Designing an antibody Fv against an archaeal SUI1 homolog

The surface covered by the starting antibody Fv was a stretch of helices and loops where charged side chains bordered a hydrophobic patch. It belonged to the protein translation factor SUI1 homolog of Candidatus Aenigmatarchaeota archaeon. All structures and binding outcomes described here were computed, and none came from an assay.

Target sequence: MAEKIGVCPTCGLPLDICTCKVIEREARKIKIYTTTRKFGKPVTLIEGIDDRSVKPVLKNLKQKLACGGSYKDNKIELQGNHTQKAKEILIKLGFDKEMIEEG

Starting Fv: VH: EVQLQQSGVELVRAGSSVKMSCKASGYYVTVLATNWVKQRPGQGLEWIGYNDPYGGRTTYNEKFKGKTTLTVDKSSNTAYMQLRSLTSEDSAVYFCARGSSPPTNRILDYWGQGTTLTVSS VL: DIQMTQIPSSLSASLGDRVSISCRASQDIGIALNWYQQKPDGTIKLLIYFAEALQSGVPSRFSGSGSGTDYSLTISNLEQEDIATYFCQQTASDASTFGGGTKLEIK

The predicted pose of the binder on its target:
Amino acid sequence: MAEKIGVCPTCGLPLDICTCKVIEREARKIKIYTTTRKFGKPVTLIEGIDDRSVKPVLKNLKQKLACGGSYKDNKIELQGNHTQKAKEILIKLGFDKEMIEEG
Amino acid sequence: EVQLQQSGVELVRAGSSVKMSCKASGYYVTVLATNWVKQRPGQGLEWIGYNDPYGGRTTYNEKFKGKTTLTVDKSSNTAYMQLRSLTSEDSAVYFCARGSSPPTNRILDYWGQGTTLTVSS
Amino acid sequence: DIQMTQIPSSLSASLGDRVSISCRASQDIGIALNWYQQKPDGTIKLLIYFAEALQSGVPSRFSGSGSGTDYSLTISNLEQEDIATYFCQQTASDASTFGGGTKLEIK
Repeated sequence: MAEKIGVCPTCGLPLDICTCKVIEREARKIKIYTTTRKFGKPVTLIEGIDDRSVKPVLKNLKQKLACGGSYKDNKIELQGNHTQKAKEILIKLGFDKEMIEEG
Repeated sequence: EVQLQQSGVELVRAGSSVKMSCKASGYYVTVLATNWVKQRPGQGLEWIGYNDPYGGRTTYNEKFKGKTTLTVDKSSNTAYMQLRSLTSEDSAVYFCARGSSPPTNRILDYWGQGTTLTVSS
Repeated sequence: DIQMTQIPSSLSASLGDRVSISCRASQDIGIALNWYQQKPDGTIKLLIYFAEALQSGVPSRFSGSGSGTDYSLTISNLEQEDIATYFCQQTASDASTFGGGTKLEIK
């Protein structure tokens, strides 16, 4: 369909309230990176895990990494520098390794 | 509302090929992977593979490599599975199913109704 | 391939009962284990993913547990609509596999 007249061709909703585009774009990418908090404490952040999966994924990460963690601002936050090990755990959970970005 | 509508019953001769359709609504087949599953009478579910145009990947169960081709048509929002060199062992119900995103391409949160394939001698 | 062994292959129980279905993986799959329900008319829906997470719209009488290689699906307070075949699925490897299924009947 070459022209958008305010209606999604898949779901039929007006494009300004259609959620299909939210699912379509960057929803599939998972980003893992380390940053620092107050007093130089390293933390590992994971973006892209959907709300329904957060609880079991976070629990699994905390257990396997023996670290604290929480979910805040649409990100999993893990105490410490765990970027590589967290990626390995996510791959074992079945996440597509090509859709996991380190950075 | 997410729905997958599969093509109807297929009756085909042994040695030929068949191409089944799975029309999606409520999402785009170019964004979320389409998985295919075989179910023969008296046997359980058998994963065939998935096609994920967004991730640029098609992954097959090794058992079905050479037997199966998975494609999508973006303009019709339809996924297809072609089976070739049909034998009676290919007679089954075939399901398409959407891979969840996230967490994985293979957690199957929505399923089509199935296409029944019968291969005759 | 990771083999999934499901026990029992069939199960008969009474309304209101609590039943458990077992699924065992041939190697460690962590929590990458899902459960599906196939109704007698052939329709299939996701019940549980990541071993214990309940899919939206699934009654809370369904629960999952397990990690590593041993998993179970528990159905409490059985209802007539629970007549179905139940399948586990591993998604830890690229080649996903299903258990052989458990057919549940209400006597």

Numbering runs sequentially along each chain and follows no antibody scheme. Binder residues carry the label VH or VL, and unlabelled residues belong to the target. Each design was made from, and compared with, the best so far, called the working design.

Design 1. VH T104->I + VL Q55->L weakened the modelled interaction. In CDR-H3, threonine had rested against G94 and F95, which isoleucine only grazed. In CDR-L2, leucine could not supply glutamine's hydrogen bond to R52. The pose shifted and VH N105 lost its hydrogen bond to R28, so polar contacts were apparently given up without better packing in return. The starting Fv remained the working design.

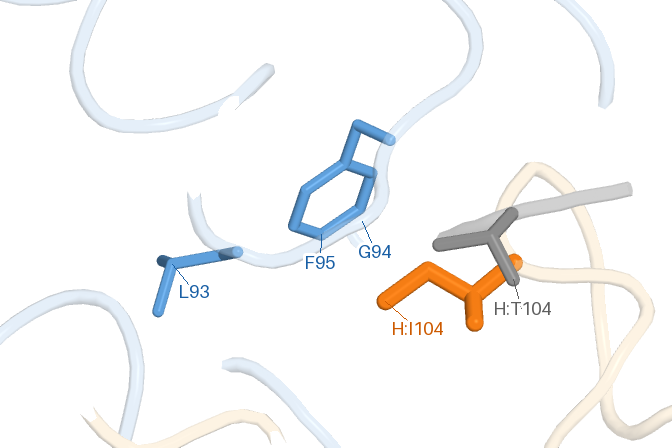
VH T104->I beside L93, G94 and F95, with the old side chain gray, the new one orange and target residues blue. Throughout, dashed lines are the polar contacts of just the one model drawn; the text counts only contacts that most of the models share.

Design 2. With VH D52->R + VL I31->T, predicted affinity was lower. The charge reversal in CDR-H2 exchanged a salt bridge to R28 for bridges to D96 and E98. In CDR-L1, threonine hydrogen-bonded to N60 but lacked isoleucine's packing against P56, N60 and L93. VH V31 also lost hold of E24 and R28. The new polar pairs seemingly did not repay these losses, and neither mutation was kept.

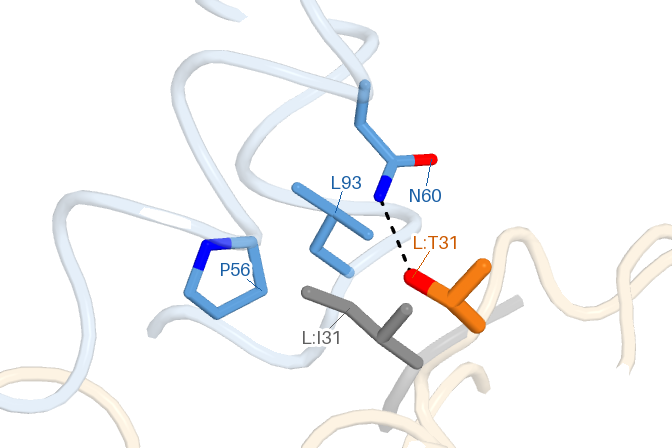
VL I31->T with P56, N60 and L93.

Design 3. VH Y27->F + VL I31->L + VL Q55->N was inferior by the score and was discarded. No reliable pose emerged. VH Y27 had made no steady contact, so the likelier causes were the altered branching against P56, N60 and L93, or an amide too short to reach R52.

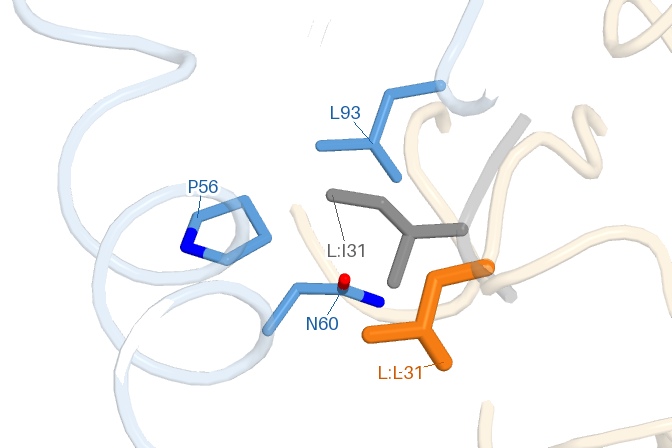
VL I31->L near P56, N60 and L93.

Design 4. VH Y27->L + VH Y50->H left predicted affinity about the same. Neither position, in CDR-H1 and CDR-H2 respectively, held the target steadily before or after. The salt bridge from VH D52 to R28 disappeared, suggesting that it was dispensable. The working design stood.

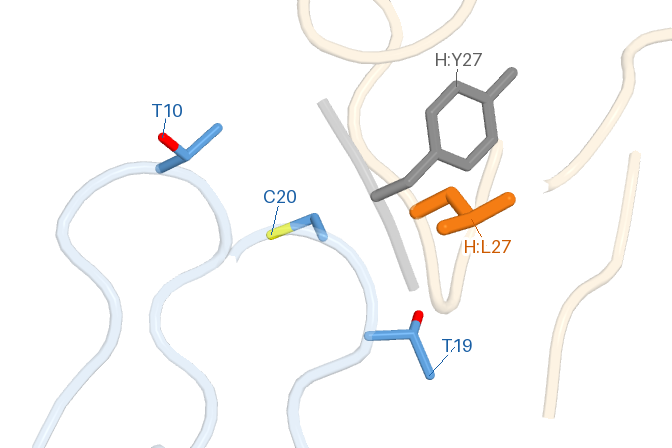
VH Y27->L with T10, T19 and C20.

Design 5. The modelled interaction became weaker with VH P102->T + VH R106->D + VL A92->I, which were not retained. In CDR-H3, threonine was as marginal a contact as proline, while the short, acidic aspartate lost arginine's hydrogen bond to the G94 backbone. Isoleucine in CDR-L3 gained packing on K92, but the pose moved, breaking hydrogen bonds from VH N105 to R28 and from VL Y49 to the R52 backbone. Those losses probably outweighed the gain.

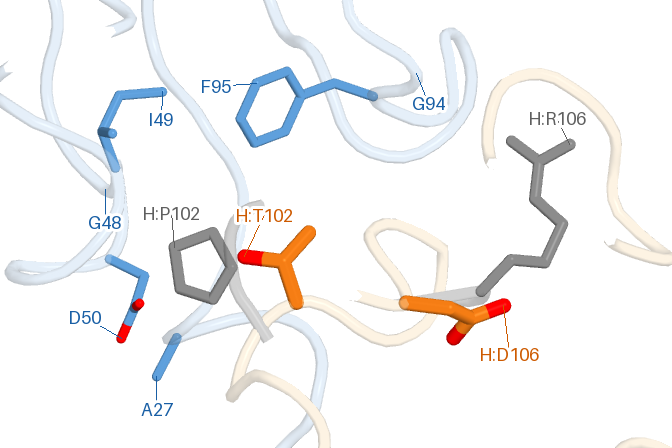
VH P102->T + VH R106->D with A27, G48, I49, D50, G94 and F95.

Design 6. VH Y28->N + VH D52->W + VH R57->Y was about level by the score. Asparagine gave up tyrosine's packing on T10. In CDR-H2, the salt bridges to R28 and D96 gave way to tryptophan lying against D96, E98 and M99, and tyrosine packing and hydrogen-bonding with E98. In the shifted pose VH N105 engaged D96, while VH V31 released E24 and R28. Gains and losses seemed to cancel, and the working design was unchanged.

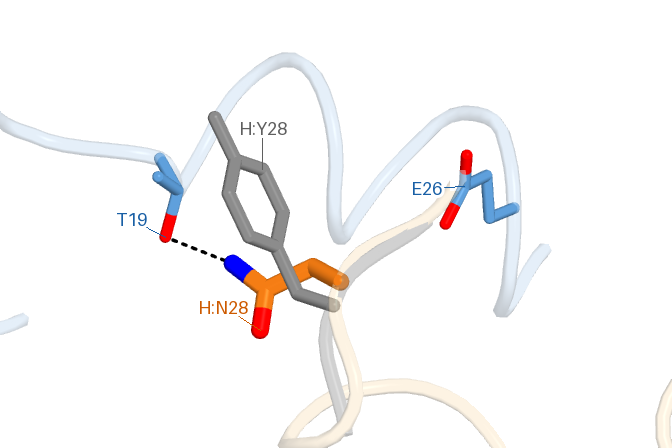
VH Y28->N with T19 and E26, the old binder laid onto the new pose.

Design 7. Predicted affinity was far lower for VH V31->A + VH D52->L + VL I31->F, and the set was dropped. The complex could not be modelled with confidence. Alanine offered less surface to E24, leucine could not pair with R28, and phenylalanine may have been too bulky beside P56 and L93, but these effects could not be separated.

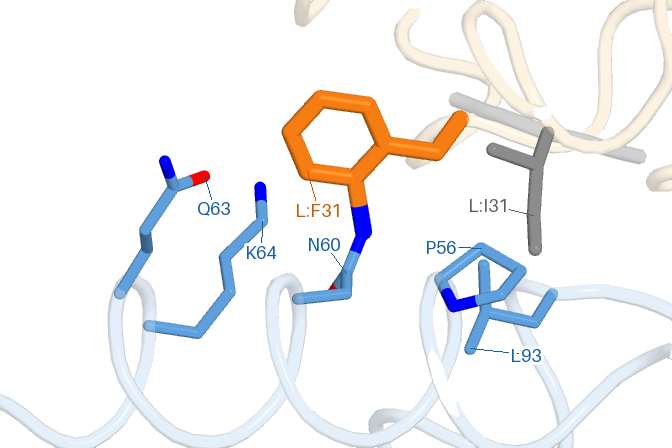
VL I31->F among P56, N60, Q63, K64 and L93.

Design 8. VH D52->Q + VL A32->Y made the modelled interaction much weaker and was also set aside. No dependable pose was found. Because the R28 salt bridge had been lost without penalty in design 4, the stronger suspect was tyrosine, which placed a large ring where a CDR-L1 methyl group had met L93.

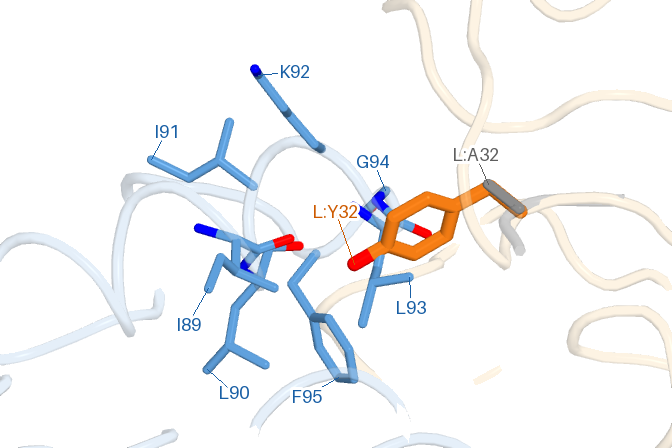
VL A32->Y beside the target segment from I89 to F95, the variant laid onto the earlier design's pose.

Design 9. VH P102->H + VL Y49->N + VL F50->Q was far inferior by the score. Its pose was uncertain. The framework residue VL Y49 had lain against R52 and hydrogen-bonded to its backbone, while VL F50 in CDR-L2 had covered P56, V57, L93 and F95. Replacing both rings with amides plausibly stripped away important packing, although histidine in CDR-H3 may have contributed. None was carried forward.

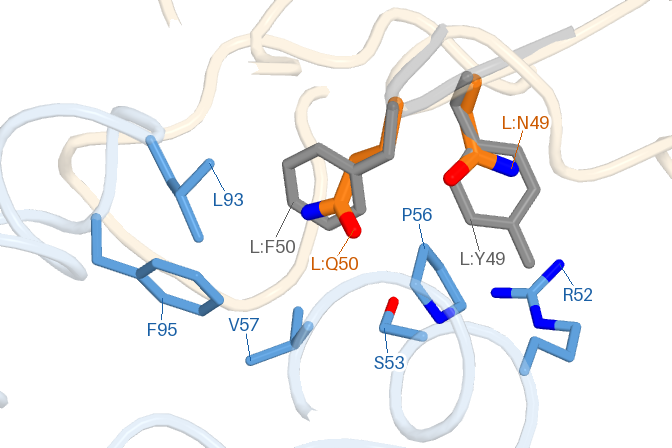
VL F50->Q + VL Y49->N with R52, S53, P56, V57, L93 and F95, the variant laid onto the earlier design's pose.

Design 10. For VH V31->Y + VH Y50->N + VL I31->L, predicted affinity was much lower, so the starting Fv stayed in place. No trustworthy pose was available to explain the result. Tyrosine may have crowded E24 and R28 where valine had fitted, and leucine again altered the side chain facing P56 and L93. VH Y50 had had no steady contact to lose.

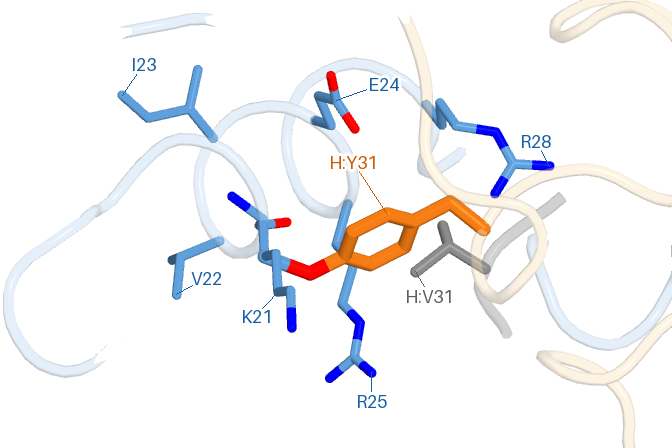
VH V31->Y with K21, V22, I23, E24, R25 and R28.

Design 11. VH Y54->L + VH G55->L strengthened the modelled interaction. In CDR-H2, tyrosine had packed on R28 and M99 and hydrogen-bonded to the R25 backbone. Its replacement lay along K21, E24, R25 and R28 and bonded to R25 through its own main chain. VH L55 reached D96 and M99, where glycine had made only glancing contact. VH R57 gained a salt bridge to E98, and VH D52 was no longer close to the like-charged D96. Long charged side chains have hydrocarbon stems, which probably made good partners for leucine. This became the working design.

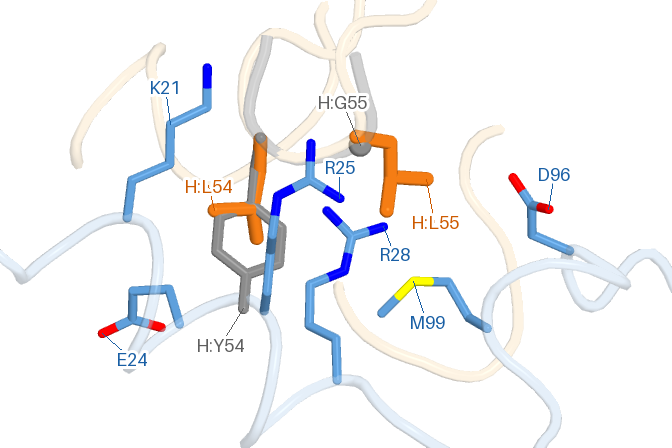
VH Y54->L + VH G55->L with K21, E24, R25, R28, D96 and M99, the old binder laid onto the new pose.

Design 12. VH L32->Y + VH T104->L was superior by the score and was adopted. Tyrosine brought a previously idle CDR-H1 position just within reach of R28. Leucine covered both G94 and F95, whereas threonine in the working design met only G94. Unlike the isoleucine of design 1, leucine branches away from the backbone, which may have suited this surface, though neither was tested alone. VH S101 also gained packing on D50, while VH V31 and VH D52 lost their polar links to R28.

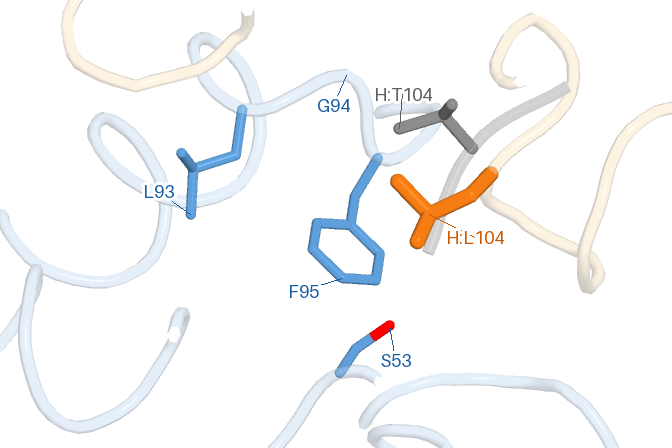
VH T104->L with S53, L93, G94 and F95.

Design 13. VH L55->F + VL I31->K gave a far weaker modelled interaction, and both were rejected. The pose could not be established. Phenylalanine enlarged a side chain already packed against E98 and M99, and lysine brought a charge to the largely nonpolar contact with P56 and L93. Either could have been responsible.

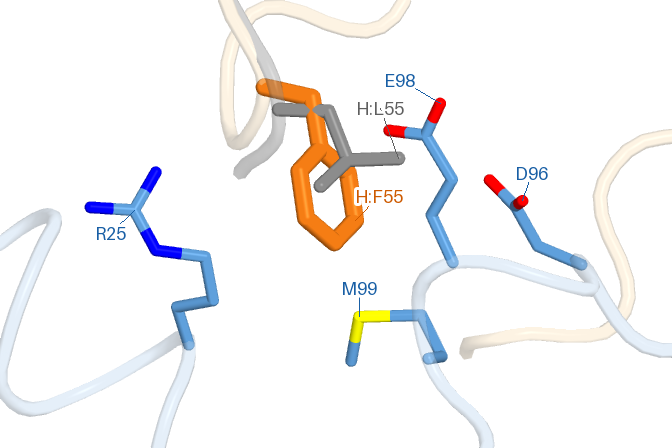
VH L55->F near R25, D96, E98 and M99.

Design 14. Predicted affinity was higher with VH V31->S + VH P103->Y + VL Y49->F. Serine replaced packing on E24 with a hydrogen bond and restored the main-chain bond to R28. In CDR-H3, tyrosine kept proline's packing on I30, F95 and M99 and its backbone pairing with D96, while adding hydrogen bonds to the G48 backbone and to both backbone and side chain of D50. Phenylalanine traded a hydrogen bond to the R52 backbone for packing on R52 and S53. VH Y32 now hydrogen-bonded to R28, and the VH P53 backbone to K21. Adding polar bonds while preserving the hydrophobic contact probably helped, and all three mutations entered the working design.

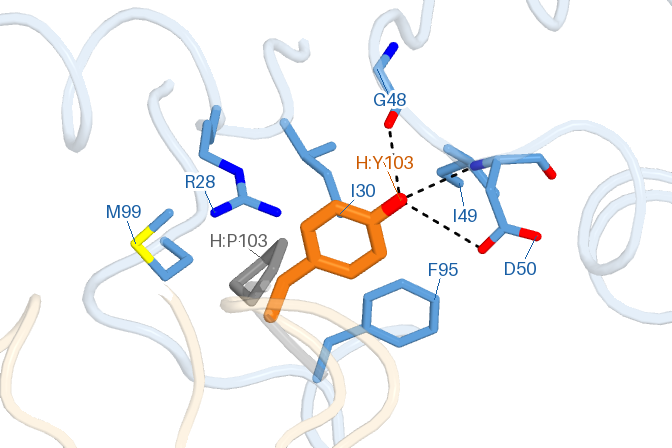
VH P103->Y among R28, I30, G48, I49, D50, F95 and M99.

Design 15. VH L54->F + VH Y103->P was inferior by the score and was not kept. Phenylalanine met R25 and M99 but lost leucine's E24 packing and main-chain bond to R25. Proline retained the hydrophobic contacts but had no hydroxyl for G48 and D50. VH R106 also released G94, and a new salt bridge from VL D28 to K64 apparently did not compensate.

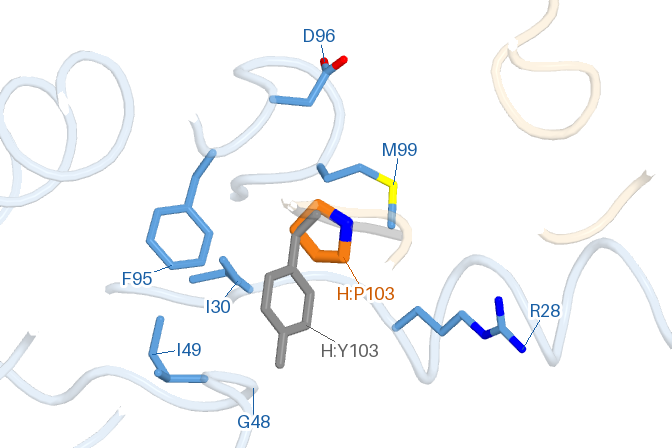
VH Y103->P with R28, I30, G48, I49, F95, D96 and M99.

Design 16. The modelled interaction weakened sharply with VH L54->E + VL D28->E + VL I31->T. VH E54 formed a salt bridge with R28 but lost the E24 packing and the main-chain bond to R25, while VH S31 and VH Y32 lost hydrogen bonds to E24 and R28. VL E28 lacked even aspartate's faint contact with K64, and threonine again traded packing for a hydrogen bond to N60. The new charge pair may have disrupted a better network around it. The working design was retained.

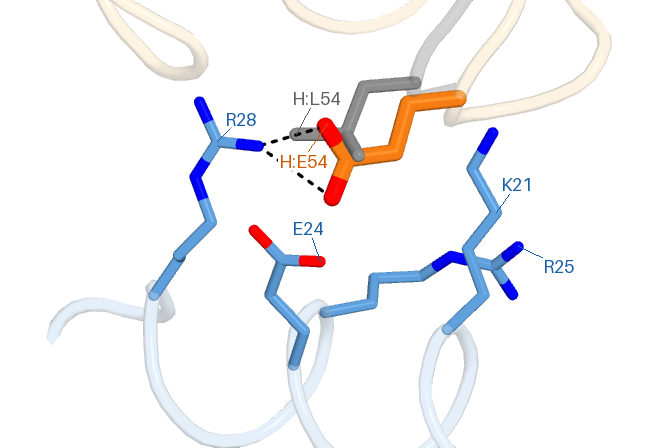
VH L54->E with K21, E24, R25 and R28.

Design 17. VH Y32->F + VH P102->S + VH Y103->V lowered predicted affinity and was discarded. Phenylalanine lacked the hydroxyl that had bonded to R28, and serine only brushed that arginine where proline had packed on it. Valine preserved the contacts with I30, F95, D96 and M99 but lost those to G48 and D50. As in design 15, packing alone seemed a poor substitute for tyrosine.

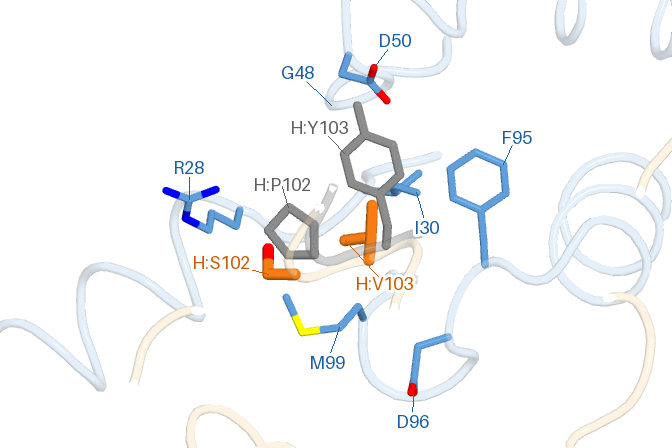
VH Y103->V + VH P102->S with R28, I30, G48, D50, F95, D96 and M99.

Design 14 was therefore the best overall, with a confidently modelled interface and a predicted affinity far higher than at the start. It carried VH V31->S + VH L32->Y + VH Y54->L + VH G55->L + VH P103->Y + VH T104->L + VL Y49->F.

Final Fv: VH: EVQLQQSGVELVRAGSSVKMSCKASGYYVTSYATNWVKQRPGQGLEWIGYNDPLLGRTTYNEKFKGKTTLTVDKSSNTAYMQLRSLTSEDSAVYFCARGSSPYLNRILDYWGQGTTLTVSS VL: DIQMTQIPSSLSASLGDRVSISCRASQDIGIALNWYQQKPDGTIKLLIFFAEALQSGVPSRFSGSGSGTDYSLTISNLEQEDIATYFCQQTASDASTFGGGTKLEIK

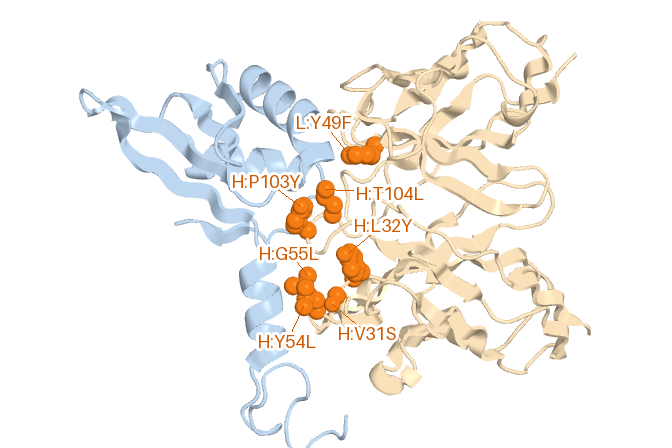
The whole final complex, with the target pale blue, the binder pale orange and side chains that differ from the start as orange spheres.

Mutations always came in groups, so preferences at single positions remained inferences. In CDR-H3, the predictions favored tyrosine at VH 103, covering I30, F95 and M99 while hydrogen-bonding to G48 and D50. Around it they favored proline at VH 102 against R28, leucine at VH 104 against F95, and arginine at VH 106 reaching the G94 backbone. Along the E24 to R28 helix, they favored hydroxyl groups at VH 31 and VH 32 and leucines at VH 54 and VH 55, the latter extending to M99.

On the light chain, the predictions favored nonpolar cover for R52, S53, P56, V57, L93 and F95: isoleucine at VL 31, alanine at VL 32 and aromatic rings at VL 49 and VL 50. Polar links from VL Q55 to R52, VL E52 to K59 and VH R57 to D96 completed the interface. The changes to avoid were replacing VL I31, adding bulk at VL 32, removing the light-chain rings or the VH tyrosine hydroxyls facing R28 and D50, and gaining a salt bridge at the expense of established packing and hydrogen bonds.